# Mutating a nanobody against a Xenorhabdus carrier domain

A phenylalanine on one of the target's helices was the most distinctive residue of the site, offering a broad nonpolar ring that all three CDR loops of the starting nanobody touched. The target was a carrier domain-containing protein from Xenorhabdus, possibly a single domain of it. All structures were models, and every effect on binding was predicted by assessing those modelled interfaces, not measured.

Target sequence: MENNIQAKILTIWEEVIGSSNVEPSALFLEQGANSLHLIKLASLVSKAFNIHVSSVDVFTAGNVQKLVEQLTNKHTQ

Starting nanobody: QVQLQESGGGLVQPGGSLRLSCAASGDLKSVLSTGWYRQAPGHQRELVAVKIGDGEAKYTESVKGRFTISRDNARKMVYLQMNSLKPEDTAVYYCNAIAIVDDGGVDYLEWYWGQGTQVTVSS

The two are predicted to dock like this:
């Protein structure tokens, strides 16, 4: 379940940032992310999982791995 | 609004050290991260070091173990200690803050930059 979620979000991120083989633990900022990249990721993740995720949520998570952890932790409640 | 002013750049020999300083002012409660970026001629601006919230400082691989970001909250200062400097560290270094901006109902992020300070490492 978590691996499927991570793989889906990672695919979305790779399309947004224009890179391939991105490590889930690599910082968005280290990959050159700007406001538009983070807004796009937040919007696409929100749509893909039918949830609300803001660009601030994406930013504070810092990377795909942490974003997935935060999303799955919210769902365990 | 966040204002940033760097100082401490200069010319240094390989193996030397510099400490960059960044004075911050304005709406600092809105700041989510502080960090340092650098830009060499012909290259894009790249992340050097960042601290997001109360989390651990993160560094680009080429500077790990040599550079240390730190803060003095009382003086509203951010520092970058640069040790064991190499010619490839030559760049303009920018202090950075990323802050949340509330524009009447939709929160978004704003990047704030200082003017930059030149660091040159050569023999």
């Amino acid at each position: 379940m978590e691996n499927n979620i991570q793989a889906k979000i990672l695919t979305i991120w790779e399309e947004v940032i224009g890179s391939s083989n991105v490590e889930p633990s690599a910082l968005f900022l280290e990959q050159g992310a700007n406001s538009l990249h983070l807004i796009k990721l937040a919007s696409l993740v929100s749509k893909a999982f039918n949830i609300h995720v803001s660009s601030v949520d994406v930013f504070t998570a810092g990377n795909v791995q942490k974003l997935v952890e935060q999303l799955t932790n919210k769902h365990t409640q | 609004q966040v204002q940033l002013q760097e100082s401490g750049g200069g010319l240094v020999q390989p193996g030397g050290s510099l400490r960059l300083s960044c004075a911050a002012s304005g709406d600092l409660k809105s700041v989510l991260s502080t960090g340092w970026y650098r830009q060499a001629p012909g290259h894009q601006r790249e992340l050097v070091a960042v601290k997001i919230g109360d989390g651990e400082a993160k560094y680009t691989e080429s500077v790990k173990g040599r550079f240390t970001i730190s803060r003095d909250n009382a003086r509203k200062m951010v520092y970058l200690q640069m040790n064991s400097l190499k010619p490839e560290d030559t760049a303009v270094y920018y202090c950075n803050a990323i802050a949340i901006v509330d524009d009447g109902g939709v929160d978004y992020l704003e990047w704030y930059w200082g003017q930059g300070t030149q660091v040159t490492v050569s023999s």

Numbering runs sequentially along each chain and follows no antibody scheme. The phenylalanine, target F59, was contacted by binder L32 and S33 (CDR1), I52 (CDR2), and I98 and L109 (CDR3). Within CDR3, I100 and L109 rested on target V56, I98 reached target L29, and W111 met target L29, N34 and S35. Binder L47 (framework) lay against target L29 and E30, and binder K58 (CDR2) against target L27. Each step mutated the parent, the best design up to that point, and was compared with it.

## Step 1: S30G+I98V+L109A

S30G+I98V+L109A reduced predicted binding. Binder S30 in CDR1 had made no lasting contact, but I98 and L109 had both touched target F59, along with target L29 and V56 respectively. The variant could not be placed reliably. Shortening both CDR3 side chains while adding a flexible glycine may have loosened the fit, and the parent was kept.

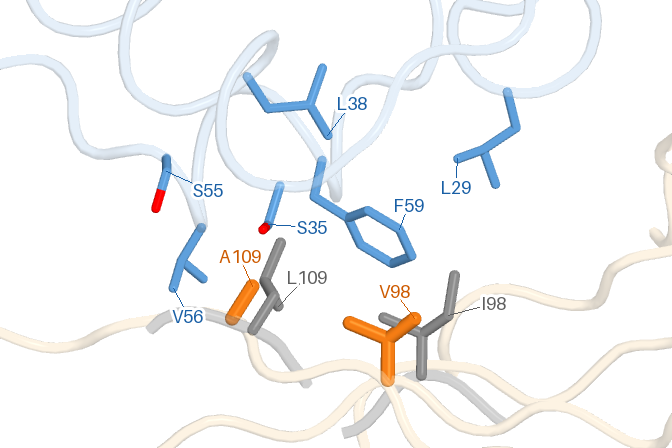
L109A and I98V near target L29, V56 and F59, with old side chains in gray, new ones in orange and target residues in blue. Here and below, any dashes link polar atoms that lie close in one sampled model; some don't hold up in repeat predictions, and the text doesn't count them.

## Step 2: L32Y+I52S+I100V

L32Y+I52S+I100V was predicted to be severely damaging, and was discarded. Binder L32 and I52 had flanked target F59, and I100 had covered target V56. No dependable binding mode emerged. A bulkier tyrosine and a small polar serine may have matched the ring poorly, although the three mutations could not be separated.

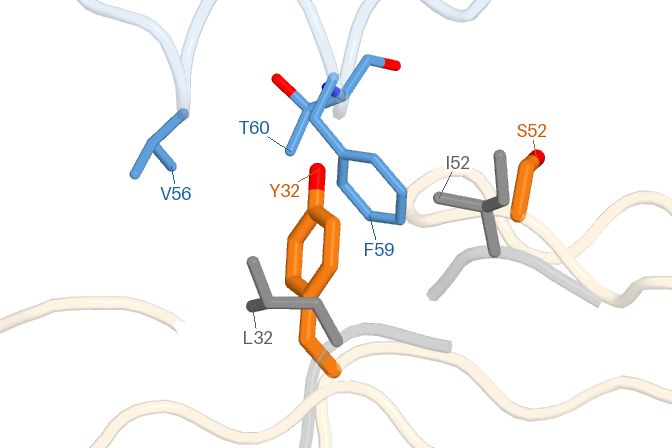
L32Y and I52S laid onto the parent's pose, with target V56, F59 and T60.

## Step 3: L32D+I52N+I100V

L32D+I52N+I100V came out far behind the parent in the prediction. I100V again trimmed a contact with target V56, while charged and polar groups replaced the aliphatic side chains beside target F59. The model found no convincing pose. Aspartate and asparagine are costly to strip of water, and a phenyl ring would offer little in return.

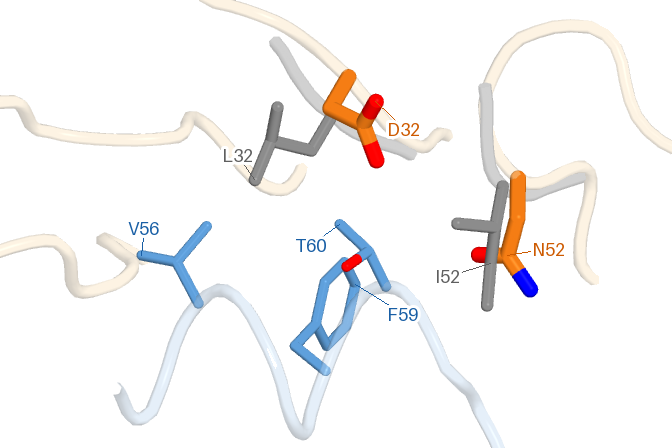
L32D and I52N superimposed on the parent's pose, near target V56, F59 and T60.

## Step 4: L32A+S33Q+I52L

Predicted binding fell sharply with L32A+S33Q+I52L, so the parent stood. All three binder positions had touched target F59, and the variant's placement was uncertain. Alanine shortened one side chain, glutamine lengthened its neighbour and leucine moved a branch point. This suggested that shape mattered around the ring as well as hydrophobicity.

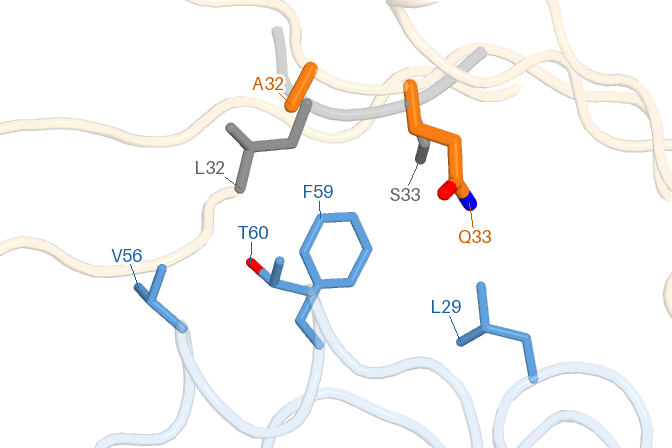
L32A and S33Q beside target L29, V56, F59 and T60.

## Step 5: K58R+I98V+V106E

K58R+I98V+V106E improved predicted binding and became the parent. In CDR3, binder V106 had lacked a stable partner, whereas E106 formed a hydrogen bond with target H52, whose imidazole can donate to a carboxylate. Binder R58 lay against target L27 as the lysine had. Binder V98 kept target F59 but lost L29, and binder W111 exchanged target N34 for F59.

The new hydrogen bond was a plausible source of the gain, though it was not tested alone. I98V, also present in step 1, was evidently acceptable in this combination.

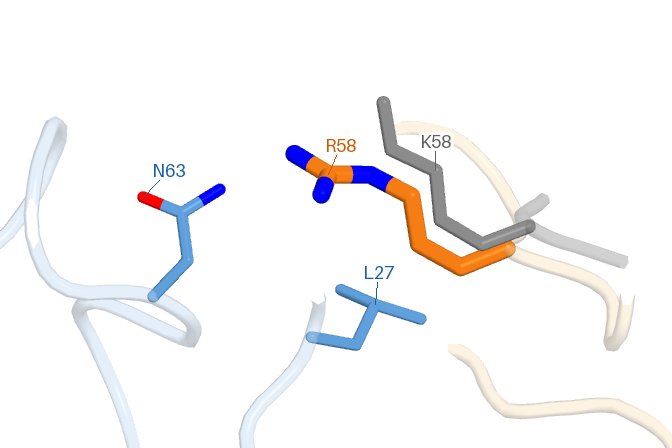
K58R with target L27 and N63.

## Step 6: S33W+E106L+D107I

With S33W+E106L+D107I, predicted binding was greatly reduced, and no trustworthy pose remained. Leucine could not reproduce the hydrogen bond from binder E106 to target H52, and tryptophan may have been too large for the place S33 held beside target F59. Binder D107 had only grazed target V56. The more hydrophobic set was dropped.

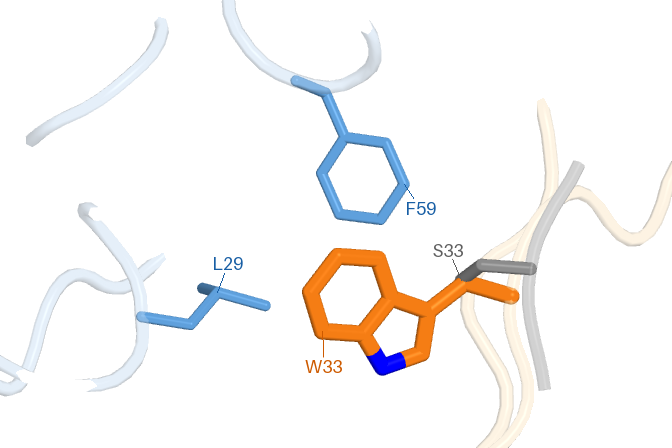
S33W next to target L29 and F59.

## Step 7: K29S+L109A

K29S+L109A fell far behind in the prediction and was not retained. Binder K29 in CDR1 had no persistent target contact, while L109 had spanned target V56 and F59. The variant did not settle into a clear pose. Lost nonpolar surface at position 109 was one possible cause, and an indirect effect on CDR1 another.

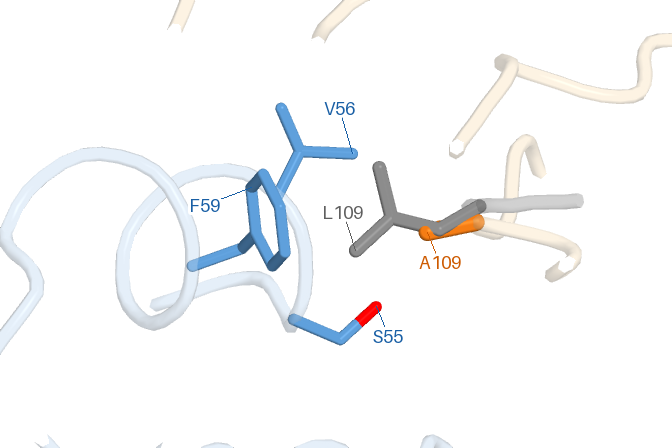
L109A near target S55, V56 and F59.

## Step 8: V50T+V98P

V50T+V98P was predicted to be highly damaging, leaving the parent in place. Binder V50 in CDR2 had rested on target L29, and V98 on target F59, but the variant could not be positioned with confidence. Threonine put a hydroxyl where a methyl had faced leucine, and proline may have distorted the base of CDR3.

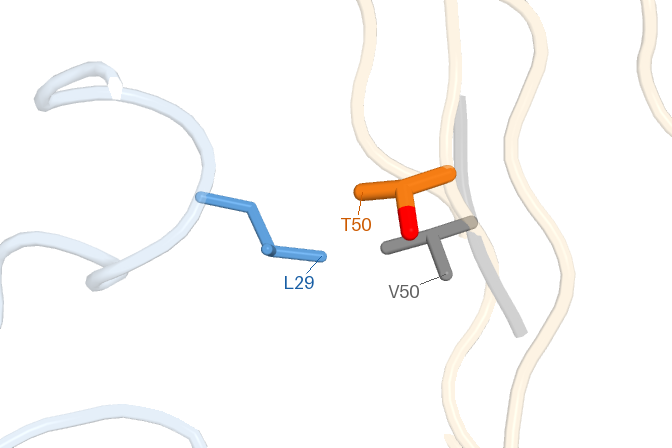
V50T beside target L29.

## Step 9: S33L+Y108F

S33L+Y108F strongly reduced predicted binding and was set aside. Binder S33 had adjoined target F59, and Y108 in CDR3 had only brushed target V56. No reliable complex was obtained. Glutamine, tryptophan and now leucine at position 33 had all appeared in losing variants, consistent with limited room there, though each came with other mutations.

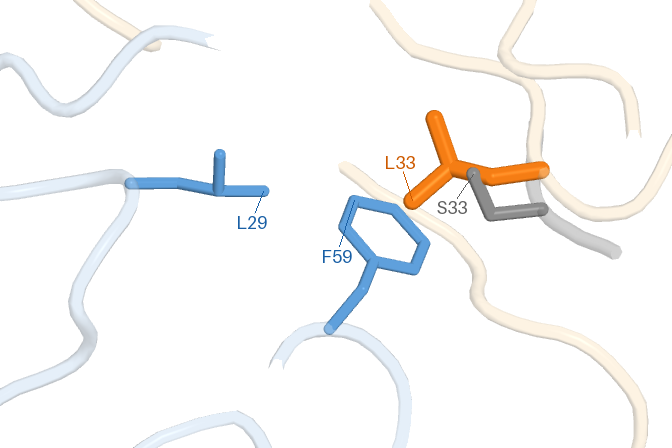
S33L with target L29 and F59.

## Step 10: L109A+E110I+W111F

L109A+E110I+W111F came out ahead in the prediction and was carried forward. Binder W111 had touched target L29, S35 and F59. The smaller F111 gave up F59 but kept the others, reached target N34 and L38, and made a backbone hydrogen bond to target S35. Binder A109 still touched target V56 and F59 and added a backbone hydrogen bond to target S55. Binder I110 skimmed target S35, where the glutamate had made no steady contact, and binder Y108 gained target I39.

Smaller side chains may have let CDR3 sit close enough for its backbone to bond. Since L109A had lost in steps 1 and 7, its effect seemed to depend on the accompanying mutations.

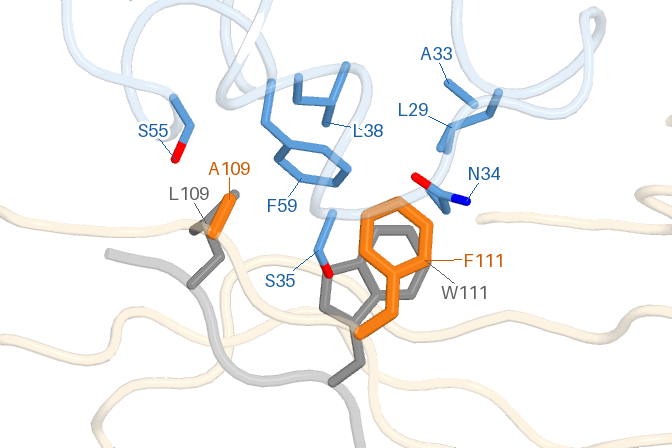
W111F and L109A among target L29, N34, S35, L38, S55 and F59.

## Step 11: I52R+F111Y

Predicted binding dropped steeply with I52R+F111Y, and the parent was kept. Arginine brought length and charge to the place where binder I52 had met target F59. Tyrosine added a hydroxyl to the binder ring lodged among target L29, N34, S35 and L38, where it may have lacked room or a partner. The pose was unresolved, and either mutation could have been responsible.

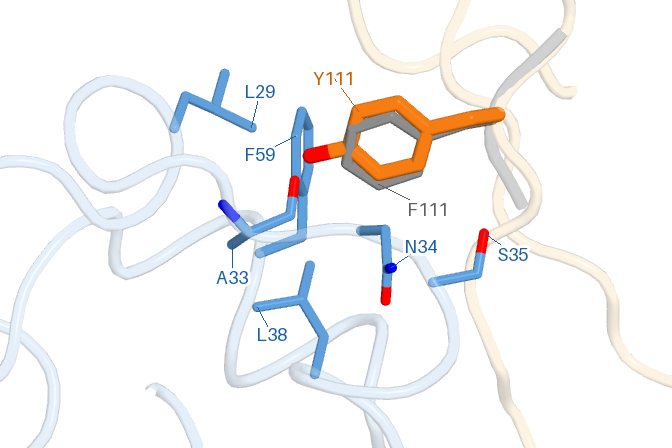
F111Y laid onto the parent's pose, with target L29, N34, S35 and L38.

## Step 12: R58Q+E106D+Y108P

R58Q+E106D+Y108P ended far behind the parent in the prediction, without a credible pose. Binder R58 had contacted target L27, E106 had bonded to target H52, and Y108 had covered target I39. Aspartate kept the charge but may have been too short to reach the histidine, while proline removed a ring and constrained CDR3.

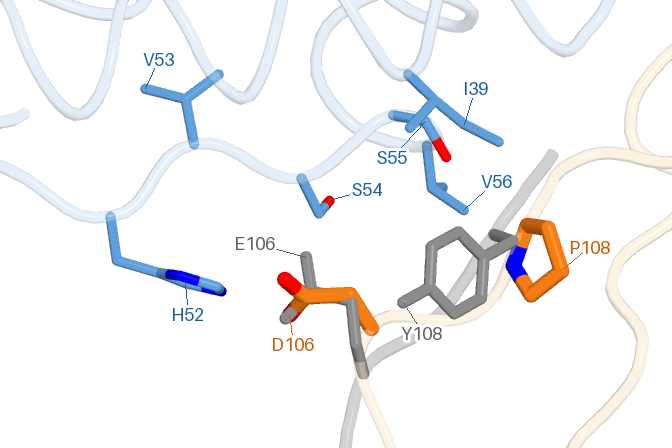
E106D and Y108P near target I39, H52, S54 and V56.

## Step 13: I100V+D107K

I100V+D107K was predicted to be advantageous and became the new parent. Binder V100 rested on target V56 as isoleucine had, and K107, like the aspartate, only grazed target S54, S55 and V56. The contacts did not explain the gain. The result did suggest that the losses in steps 2 and 3 owed more to positions 32 and 52 than to I100V.

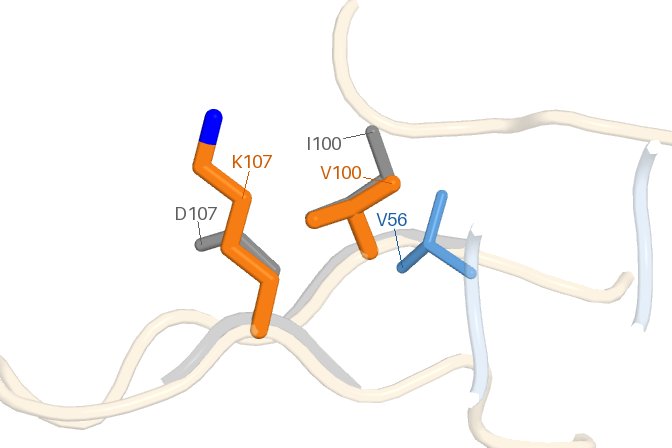
D107K and I100V beside target V56.

## Step 14: V98E+K107R+F111P

V98E+K107R+F111P was predicted to be very damaging and was dropped. No well-defined pose was found. Glutamate introduced a charge where binder V98 had met target F59. Proline removed both the ring that had touched target L29 and L38 and the backbone NH available for bonding to target S35. K107R was a milder change at a position that had scarcely met the target.

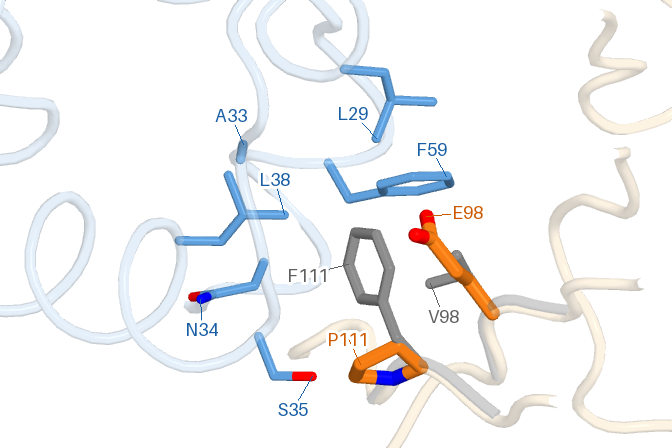
F111P and V98E superimposed on the parent's pose, near target L29, S35, L38 and F59.

## Step 15: I52D+Y108F+F111L

I52D+Y108F+F111L greatly reduced predicted binding, so the parent stayed. The nanobody shifted on the target, and binder D52 made no stable contact where isoleucine had touched target F59. Binder L111 kept the backbone hydrogen bond to target S35 but lost the packing against target L29, N34, S35 and L38. Binder F108 still met target I39, so that contact did not require a hydroxyl.

Elsewhere, binder V50 left target L29, E106 lost its bond to target H52, and A109 left target F59. Weakening the nonpolar anchors at 52 and 111 may have unseated the wider interface.

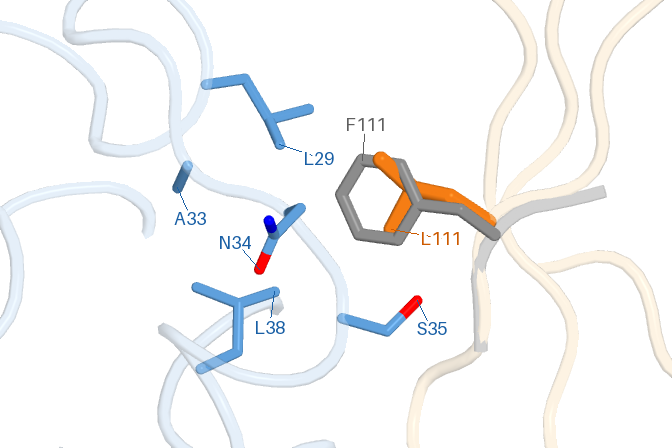
F111L with target L29, N34, S35 and L38.

## Step 16: L32P+E106S+Y108I

L32P+E106S+Y108I came out far behind in the prediction, and its pose was indeterminate. Binder L32 had touched target F59, Y108 had lain on target I39, and E106 had bonded to target H52 while resting against S54. Proline may have bent CDR1, and serine and isoleucine may have lacked the reach of the residues they replaced.

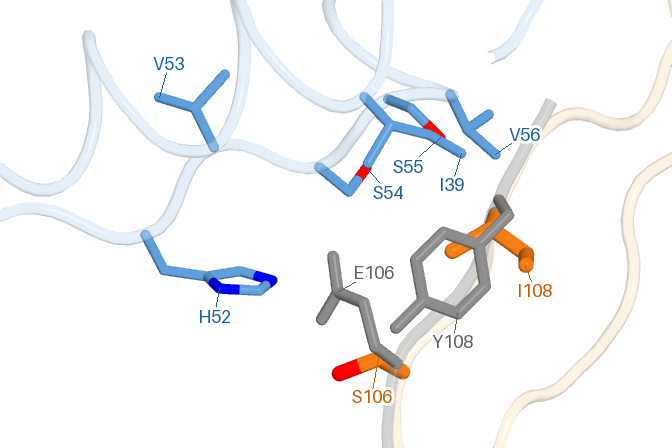
Y108I and E106S near target I39, H52, S54 and V56.

## The resulting nanobody

The best design was the parent from step 13, carrying K58R+I98V+I100V+V106E+D107K+L109A+E110I+W111F. Its predicted binding was far better than that of the starting nanobody, and its interface was modelled with confidence.

Final nanobody: QVQLQESGGGLVQPGGSLRLSCAASGDLKSVLSTGWYRQAPGHQRELVAVKIGDGEARYTESVKGRFTISRDNARKMVYLQMNSLKPEDTAVYYCNAVAVVDDGGEKYAIFYWGQGTQVTVSS

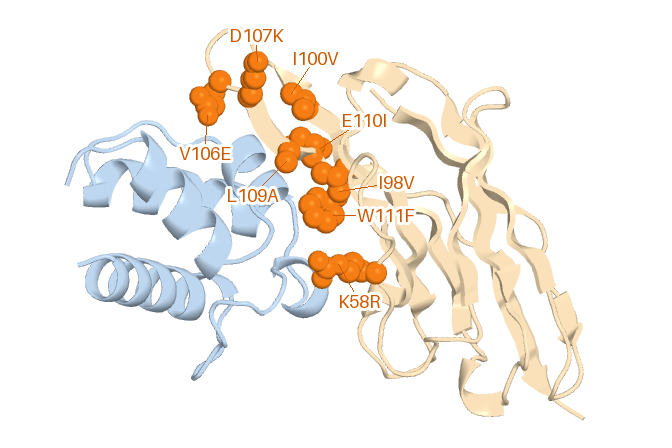
The whole final complex, with the target in pale blue, the binder in pale orange and side chains that differ from the start as orange spheres.

## What this target wants from a binder

The predictions favored compact, mostly aliphatic side chains around target F59 and V56: binder L32, I52, V98, V100 and A109, with a small serine at 33. Target L29 was met by binder L47, V50 and F111, whose ring also reached target N34, S35 and L38. An aromatic residue at binder 108 covered target I39, and a long side chain at 58 lay against target L27. The favored polar contacts were a glutamate at binder 106 bonding to target H52, and backbone hydrogen bonds from binder 109 and 111 to target S55 and S35.

The predictions disfavored variants that placed charged or polar replacements against target F59, enlarged binder S33, replaced E106 or F111, or put proline at a contact position. Because every step combined mutations, these preferences were inferences, and L109A showed that one mutation could belong to both losing and winning designs.